The target is a CatB-related O-acetyltransferase from Nitrospira sp.

Target sequence (residues cited without a prefix): MYIEEGLIAGDYVYIGPYSQLSPQVHIGHYSSLSAHVAVVGRDHYCDTPGTPIVFSGRPPSCVTRIGADVLVGHGAILLRGITIGNGAIVGAGAVVTKDVPPYAIVGGVPARVLRYRFNEQEHAIHEAMLAEPTRRGTHPGRPR

Starting antibody Fv (heavy chain H: and light chain L:, each numbered sequentially): VH: EVQLQQSGTVLARPGASVKMSCEASGYTYGHVSIHWVKQRPGQGLEWIGAIDLADLKTSYIQKFKGKAKLTAVTSTTSVYMELSSLTNEDSAVYYCTLHELLTGNSYWGQGTLVTVSA VL: EIVLTQSPVTLSVTPGDSVSLSCRASRDIGLLLHWFQQTSHESPRLLIKYAKVRISGIPSRFSGSGSGTDFTLSINSVETEDFGMYFCQQSDNGIFTFGGGTKLEIK

Predicted starting complex, target first:
């Protein structure tokens, strides 16, 4: 596991082994990153003819925001500086290059929205729960 | 920052039609709808209808079916409401609002005053 | 169409009082009830979404409760800027009706 400076994590956050987080990653309450998750990118500029990439400078630092109750699947790659909305699910092995809407289930390379977790009433229930103070669950880790 | 800018005051005669606009900017989620709300002086809020910007489907409350028509330009964030067959009862402030489906957040324009007089 | 009935029509109170505003739906709408404030000559603003979720920047003296058909907006220790109109709105079934409003006025 390789976590660079500026990590901010909420209550009940899990970060799986062999995960690699660039600077300034913010993770909301209840969120889980599985094994081999990487937050990467914003490498050198590559658009100057006559200048090698290694000498082209880098863009400024940015914050990667992961919301509350997010699940990031095994081996997923997140581009630095994106926002993953509350309740989103990132499929295993997905390459996420753009912001992910709240409660979206995304997958693939590049990742796209496959579906949403909830209908409108279920959405309201979950949003109300997330607005409450954090608390331990009643059925931690049990098989269904 | 979400902002909604509405077109200016309208003076109209009975029987005419009016078309007003709402320009939305600053929202980050793609699934939003624009709603229209009527408020007569000293009275409450009356929901007219909505247009979903993802698929351009419209919905209207029964009272406004055939009275109001909502349209949008697919390449922009501009939404229009046309009111037909105006009467004095149509004199009101008309608000556009932006509703974010995935958060439940709502944002309001400044309103367009419509005055219908002979 | 879903009808929302707000009561009372008018509340006359002194700053510092605590109040409760009622909204009743004609059928079960779950948590899909929202509260708006409109102060003099301005556009309404959202206070509470989903019956009980306070919007960012709204003072903690505002709270919402209820589900199904009976909903309450509570204001703990009314301040002078709170006087104005309060509307509930439902968002169930794609038609977003409003209640008739409650006027909160200084006694």

Every structure and binding outcome here comes from computation rather than experiment.

Problem: The first design is H:Y29F/L:G94K. H:Y29, in CDR-H1, rests on target loop residues P101 and P102, while L:G94, in CDR-L3, makes no lasting contact. Is the pair predicted to improve binding, or is it a liability?

Solution: It improves predicted binding and becomes the parent sequence. H:F29 keeps both prolines and adds D99 and V100, while L:K94 stays unengaged. Elsewhere, H:H31 meets Y116 and L:D92 hydrogen-bonds to Q121. An aromatic ring plausibly suits this proline-containing loop, but the gain cannot be assigned to losing the hydroxyl alone.

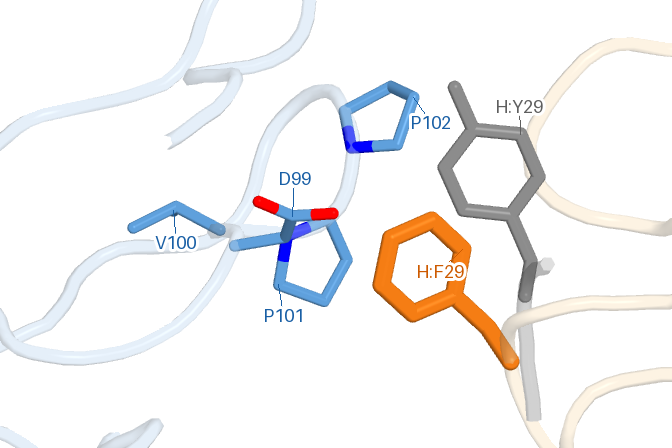
H:Y29F beside D99, V100, P101 and P102, with the old side chain gray, the new one orange and target residues blue. Only one of the repeated predictions is pictured each time, with dashes for its possible hydrogen bonds; only those that persist from model to model count as bonds in the text.

Problem: In CDR-H3, H:L101 grazes E120 and H123, while H:L102 lies against P102 and Y116 and makes a backbone hydrogen bond to H123. What's the computed binding verdict on H:L101H/H:L102Y?

Solution: Unfavorable, with weaker predicted binding. H:H101 only brushes E120. H:Y102 keeps Y116 and the hydrogen bond, but P102 passes to H:T103, and H:H31 loses Y116. Tyrosine may fit less neatly than leucine between P102 and Y116, though either change could be responsible.

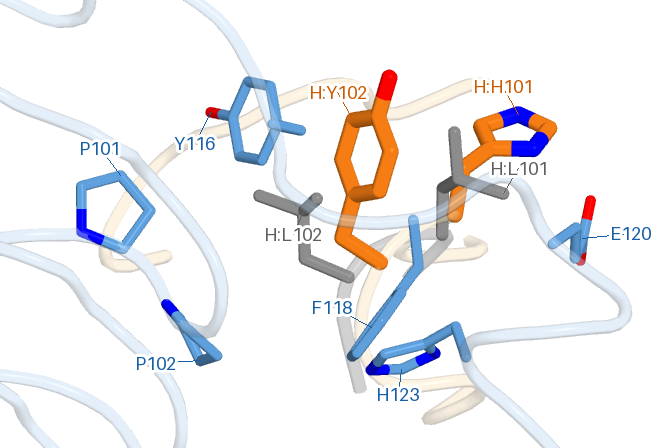
H:L101H/H:L102Y with P102, Y116, E120 and H123.

Problem: H:F29 covers D99 through P102. H:T103, in CDR-H3, lightly touches P102, H123 and E127, and L:G30, in CDR-L1, skims Q121. What impact does H:F29L/H:T103V/L:G30R have on modelled binding strength?

Solution: Modelled binding strength decreases sharply, and the parent sequence stays. The antibody cannot be placed reliably, so there are no new contacts to read. Losing the flat ring against the loop is one possible cause among the three changes.

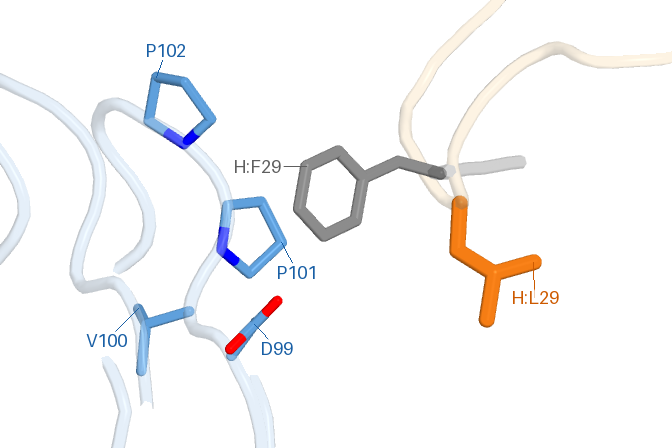
H:F29L with D99, V100, P101 and P102.

Problem: H:F29Y/H:L101K returns a hydroxyl to the ring covering D99 through P102 and puts lysine where leucine grazes E120 and H123. Is this expected to make a weaker binder?

Solution: No, predicted binding is about unchanged, and the design is not adopted. H:Y29 contacts only the two prolines, and H:K101 just reaches H123. Either aromatic ring seems acceptable, unless the lysine offsets a cost of tyrosine's narrower footprint.

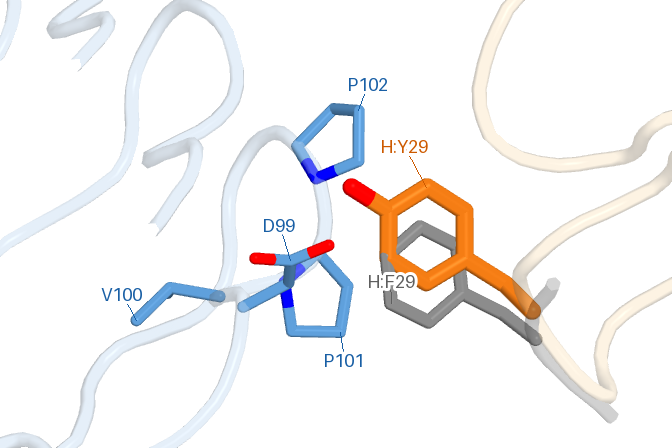
H:F29Y with D99, V100, P101 and P102.

Problem: H:L102 sits against P102 and Y116, with its backbone bond to H123. L:L31, in CDR-L1, leans on helical residues A124 and I125. Does H:L102Y/L:L31Y reduce predicted affinity?

Solution: Yes, predicted affinity decreases, so neither change is kept. L:Y31 adds A128 and L:K52 gains a salt bridge with E132, but H:Y102 again cedes P102 to H:T103, and H:F29 loses V100. The repeated pattern suggests that tyrosine at H:102 unsettles packing on the loop, although it is not tested alone.

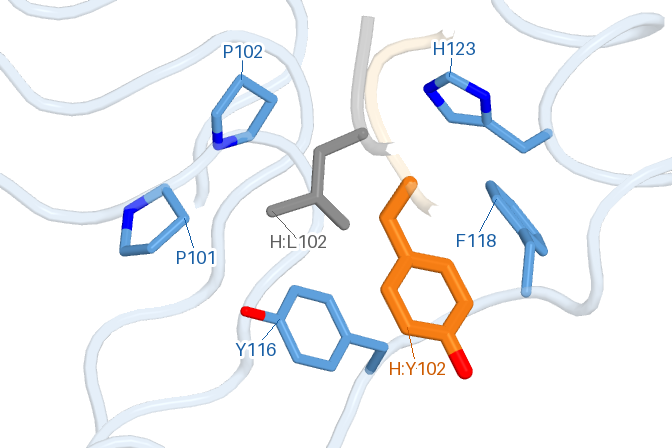
H:L102Y with P101, P102, Y116, F118 and H123.

Problem: H:L102 engages P102, Y116 and H123, whereas L:G30 only skims Q121 and L:S91, in CDR-L3, only skims E120. Would you rate H:L102F/L:G30T/L:S91T as positive, negative or null for computed affinity?

Solution: Most likely negative, by a large computed margin. No trustworthy binding arrangement emerges, and the parent sequence stands. A ring at H:102 may again fit poorly, or the branched threonines may crowd their neighbours, but there are no contacts to settle it.

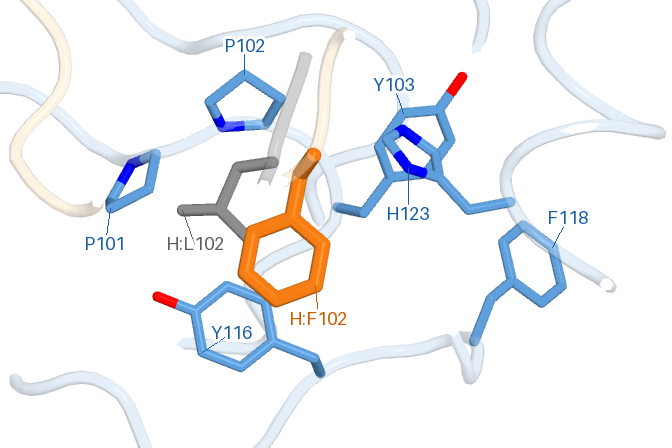
H:L102F with P102, Y103, Y116 and H123.

Problem: In CDR-H1, H:G30 has no stable target partner and H:H31 packs against the strand residue Y116. H:L101 grazes E120 and H123. Does H:G30D/H:H31Q/H:L101K improve modelled binding, or is it a liability?

Solution: It improves modelled binding, and all three changes enter the parent sequence. H:D30 remains unengaged, H:Q31 only brushes Y116, H:K101 just reaches H123, and H:L102 loses its backbone hydrogen bond. These contacts do not explain the gain.

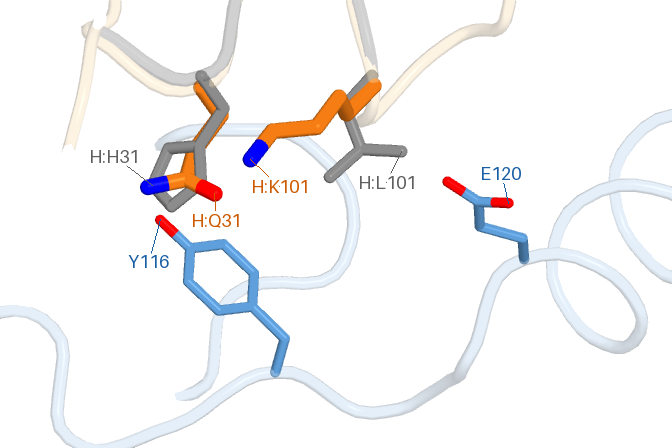
H:H31Q/H:L101K with Y116 and E120.

Problem: L:K49, a framework residue, forms a salt bridge with E127 on the target's helical stretch. What's the predicted binding verdict on L:K49G?

Solution: Unfavorable, with much weaker predicted binding, so the lysine stays. Glycine makes no lasting contact, and although L:V53 now meets E127, H:F29 loses D99 and V100. This single change shows that a framework position can matter greatly, probably because nonpolar packing cannot replace a positive charge beside the glutamate.

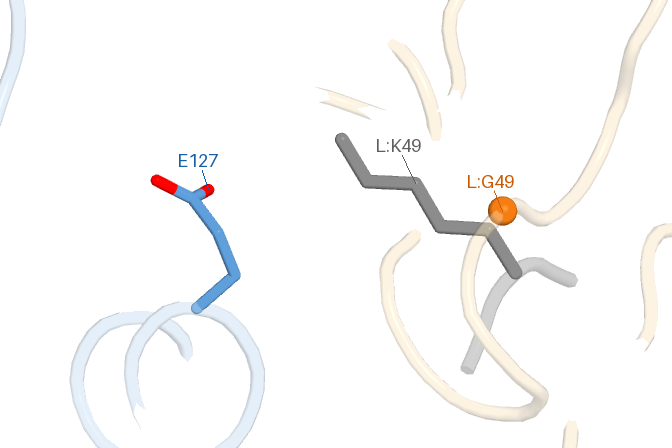
L:K49G with E127.

Problem: H:A54 in CDR-H2, and H:H99 and H:S106 in CDR-H3, all lack consistent contact with the target. What impact does H:A54E/H:H99R/H:S106T have on computed binding strength?

Solution: Computed binding strength increases, making this the parent sequence. None of the new residues holds the target steadily. Instead, H:T28 gains T83, H:F29 gains G85 and H:Q31 gains P101, while L:L31 loses I125 and L:D92 loses its bond to Q121. The effect looks indirect, perhaps a shift that seats CDR-H1 more fully on the target loops.

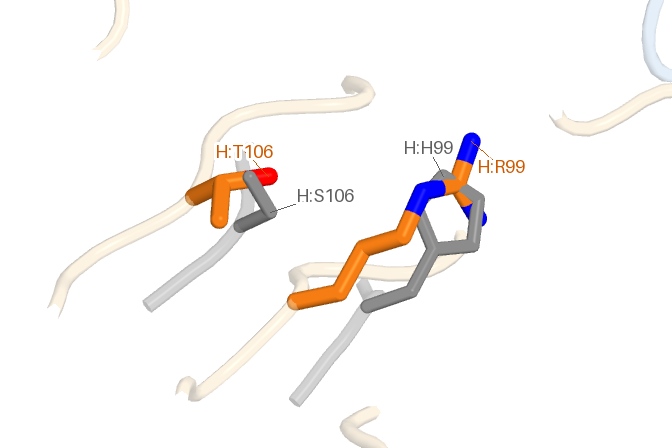
H:H99R/H:S106T, with no target residue near enough to draw.

Problem: In CDR-L1, L:I29 and L:L31 both make backbone hydrogen bonds to Q121, and L:L31 also rests on A124. L:S91 skims E120. Is L:I29L/L:L31F/L:S91R expected to make a weaker binder?

Solution: Yes, it is predicted to be far weaker and is dropped. L:L29 keeps its bond, but L:F31 trades Q121 and A124 for I125. L:R91 packs against E120 and forms a salt bridge with it, and H:Q31 hydrogen-bonds to Y116. However, CDR-H1 gives up its recent gains at T83, G85 and P101. Added light-chain bulk may tip the antibody away from the loops, costing more than a salt bridge repays.

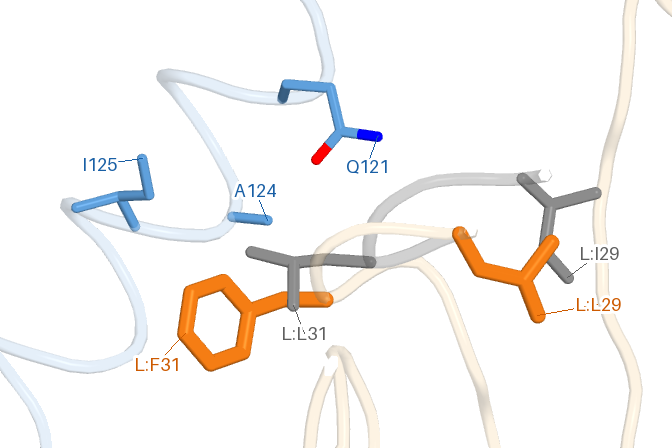
L:I29L/L:L31F with Q121, A124 and I125.

Problem: L:L31 holds Q121 and A124, L:V53 in CDR-L2 lies against E127 and A128, and L:D92 in CDR-L3 lightly touches Q121. Does L:L31A/L:V53T/L:D92N reduce modelled affinity?

Solution: Yes, modelled affinity falls steeply, leaving the parent sequence in place. The complex is too uncertain to assign contacts. Shortening one nonpolar side chain and making another polar may erode packing on the helical stretch, though the lost charge could also matter.

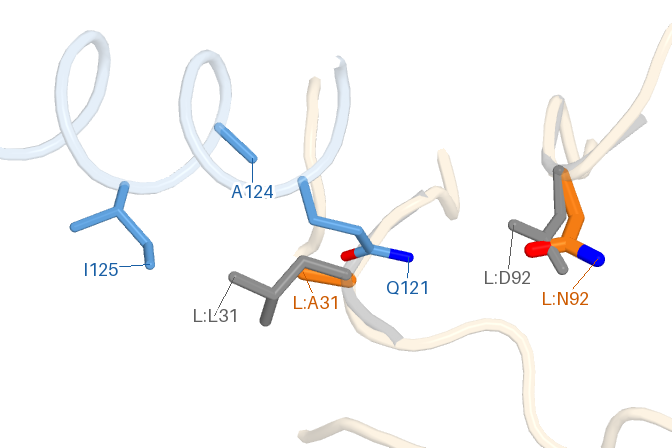
L:L31A/L:D92N overlaid on the parent's pose, with Q121, A124 and I125.

Problem: H:G104, in CDR-H3, has no regular contact with the target. Would you rate H:G104A as positive, negative or null for predicted affinity?

Solution: Most likely positive, according to the prediction, and the change joins the parent sequence. The alanine finds no steady partner either, but L:Y50 gains H123 and L:D92 recovers its hydrogen bond to Q121. Alanine allows fewer backbone conformations than glycine, so it may steady CDR-H3 and the neighbouring light-chain residues.

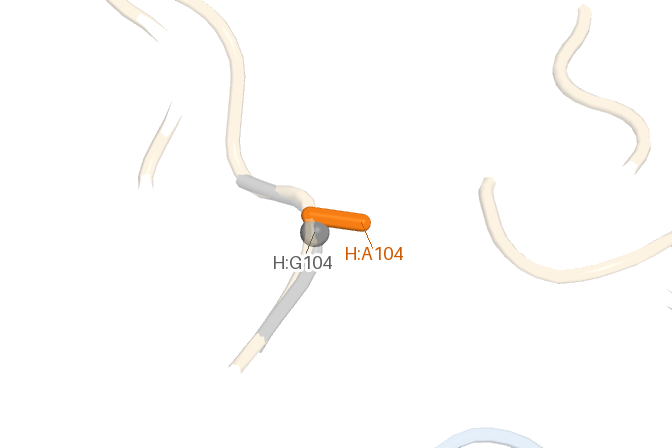
H:G104A, with no target residue near enough to draw.

Problem: H:F29 now spans T83, G85 and D99 through P102, while L:G30 skims Q121. Does H:F29I/L:G30D improve predicted binding, or is it a liability?

Solution: It's a large predicted liability and is not kept. The antibody docks differently, with H:I29 lacking any stable contact and L:D30 hydrogen-bonding to the backbone of V113. As with leucine earlier, a branched side chain may be unable to replace the ring's broad face, though the aspartate could also drive the shift.

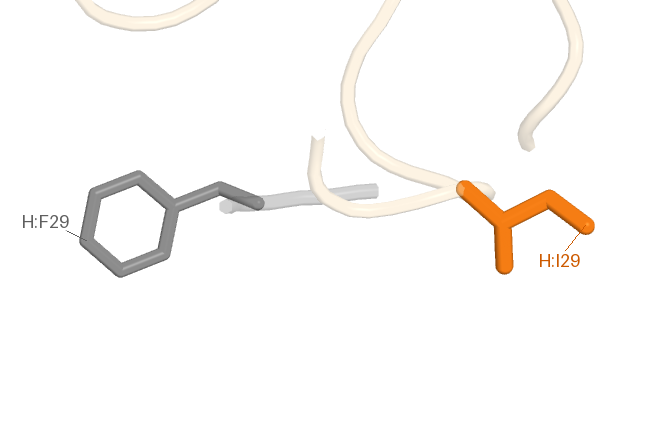
H:F29I, with the parent overlaid on the variant's pose and no target residue near enough to draw.

Problem: H:L102 nestles against P102, Y116 and H123, and again has its backbone bond to H123. L:L32, in CDR-L1, rests on E120 and Q121, and L:K52, in CDR-L2, brushes A128. What's the computed binding verdict on H:L102Y/L:L32N/L:K52Y?

Solution: Unfavorable, with far weaker computed binding and no dependable placement on the target. The parent sequence is retained. Replacing both leucines may disrupt heavy- and light-chain packing together, but the individual costs cannot be separated.

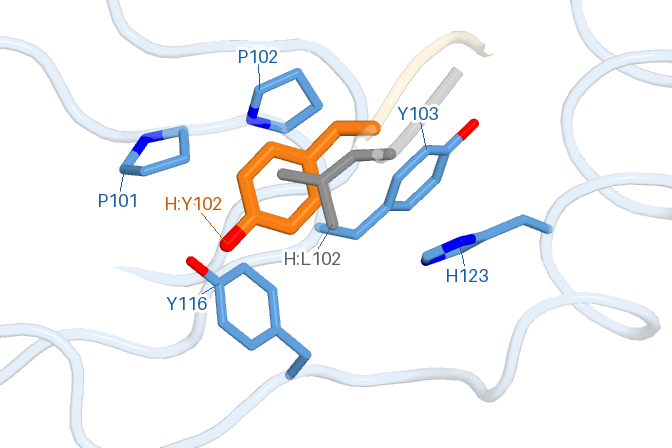
H:L102Y overlaid on the parent's pose, with P102, Y116 and H123.

The best design overall carries H:Y29F/H:G30D/H:H31Q/H:A54E/H:H99R/H:L101K/H:G104A/H:S106T/L:G94K. It has a confidently modelled interface and is predicted to bind far better than the starting antibody.

Its sequence is: VH: EVQLQQSGTVLARPGASVKMSCEASGYTFDQVSIHWVKQRPGQGLEWIGAIDLEDLKTSYIQKFKGKAKLTAVTSTTSVYMELSSLTNEDSAVYYCTLREKLTANTYWGQGTLVTVSA VL: EIVLTQSPVTLSVTPGDSVSLSCRASRDIGLLLHWFQQTSHESPRLLIKYAKVRISGIPSRFSGSGSGTDFTLSINSVETEDFGMYFCQQSDNKIFTFGGGTKLEIK

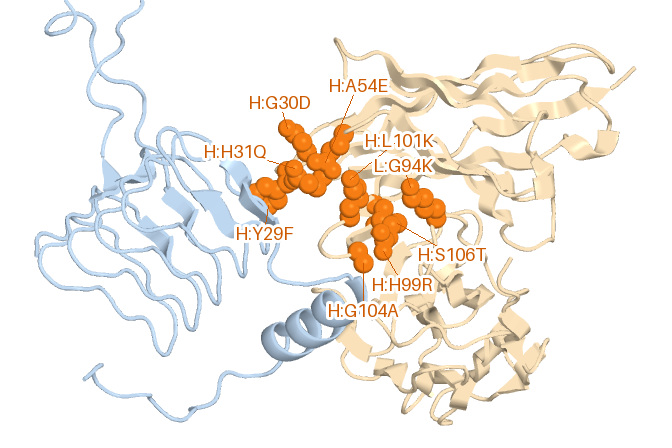
The whole final complex, with the target pale blue, the binder pale orange and side chains that differ from the start as orange spheres.

The predictions favor a binder that holds the target's loops and its helical stretch at once. On the loops, they favor an aromatic ring at H:29, where phenylalanine covers T83, G85 and D99 through P102, flanked by H:T28 on T83 and H:Q31 on P101. Tyrosine appears tolerable there. At H:102 they favor leucine, which links P102, Y116 and H123, with H:T103 alongside on P102 and E127.

Along the helical stretch, they favor positive charges facing the glutamates. L:K49 with E127 has the clearest support, and H:R99 pairs with E120 in the final model. Moderately sized nonpolar side chains at L:31, L:32 and L:53, together with the ring of L:Y50, supply the packing, while L:D92 and the backbone at L:29 and L:31 hydrogen-bond to Q121. Away from direct contact, alanine is preferred to glycine at H:104.

The predictions argue against removing the L:49 lysine. They also disfavor designs with an aliphatic residue at H:29, an aromatic one at H:102, a ring or alanine at L:31, or a replacement for L:G30, although each of these is seen only alongside other changes. Above all, they favor keeping both regions engaged over adding a contact on one at the expense of the other.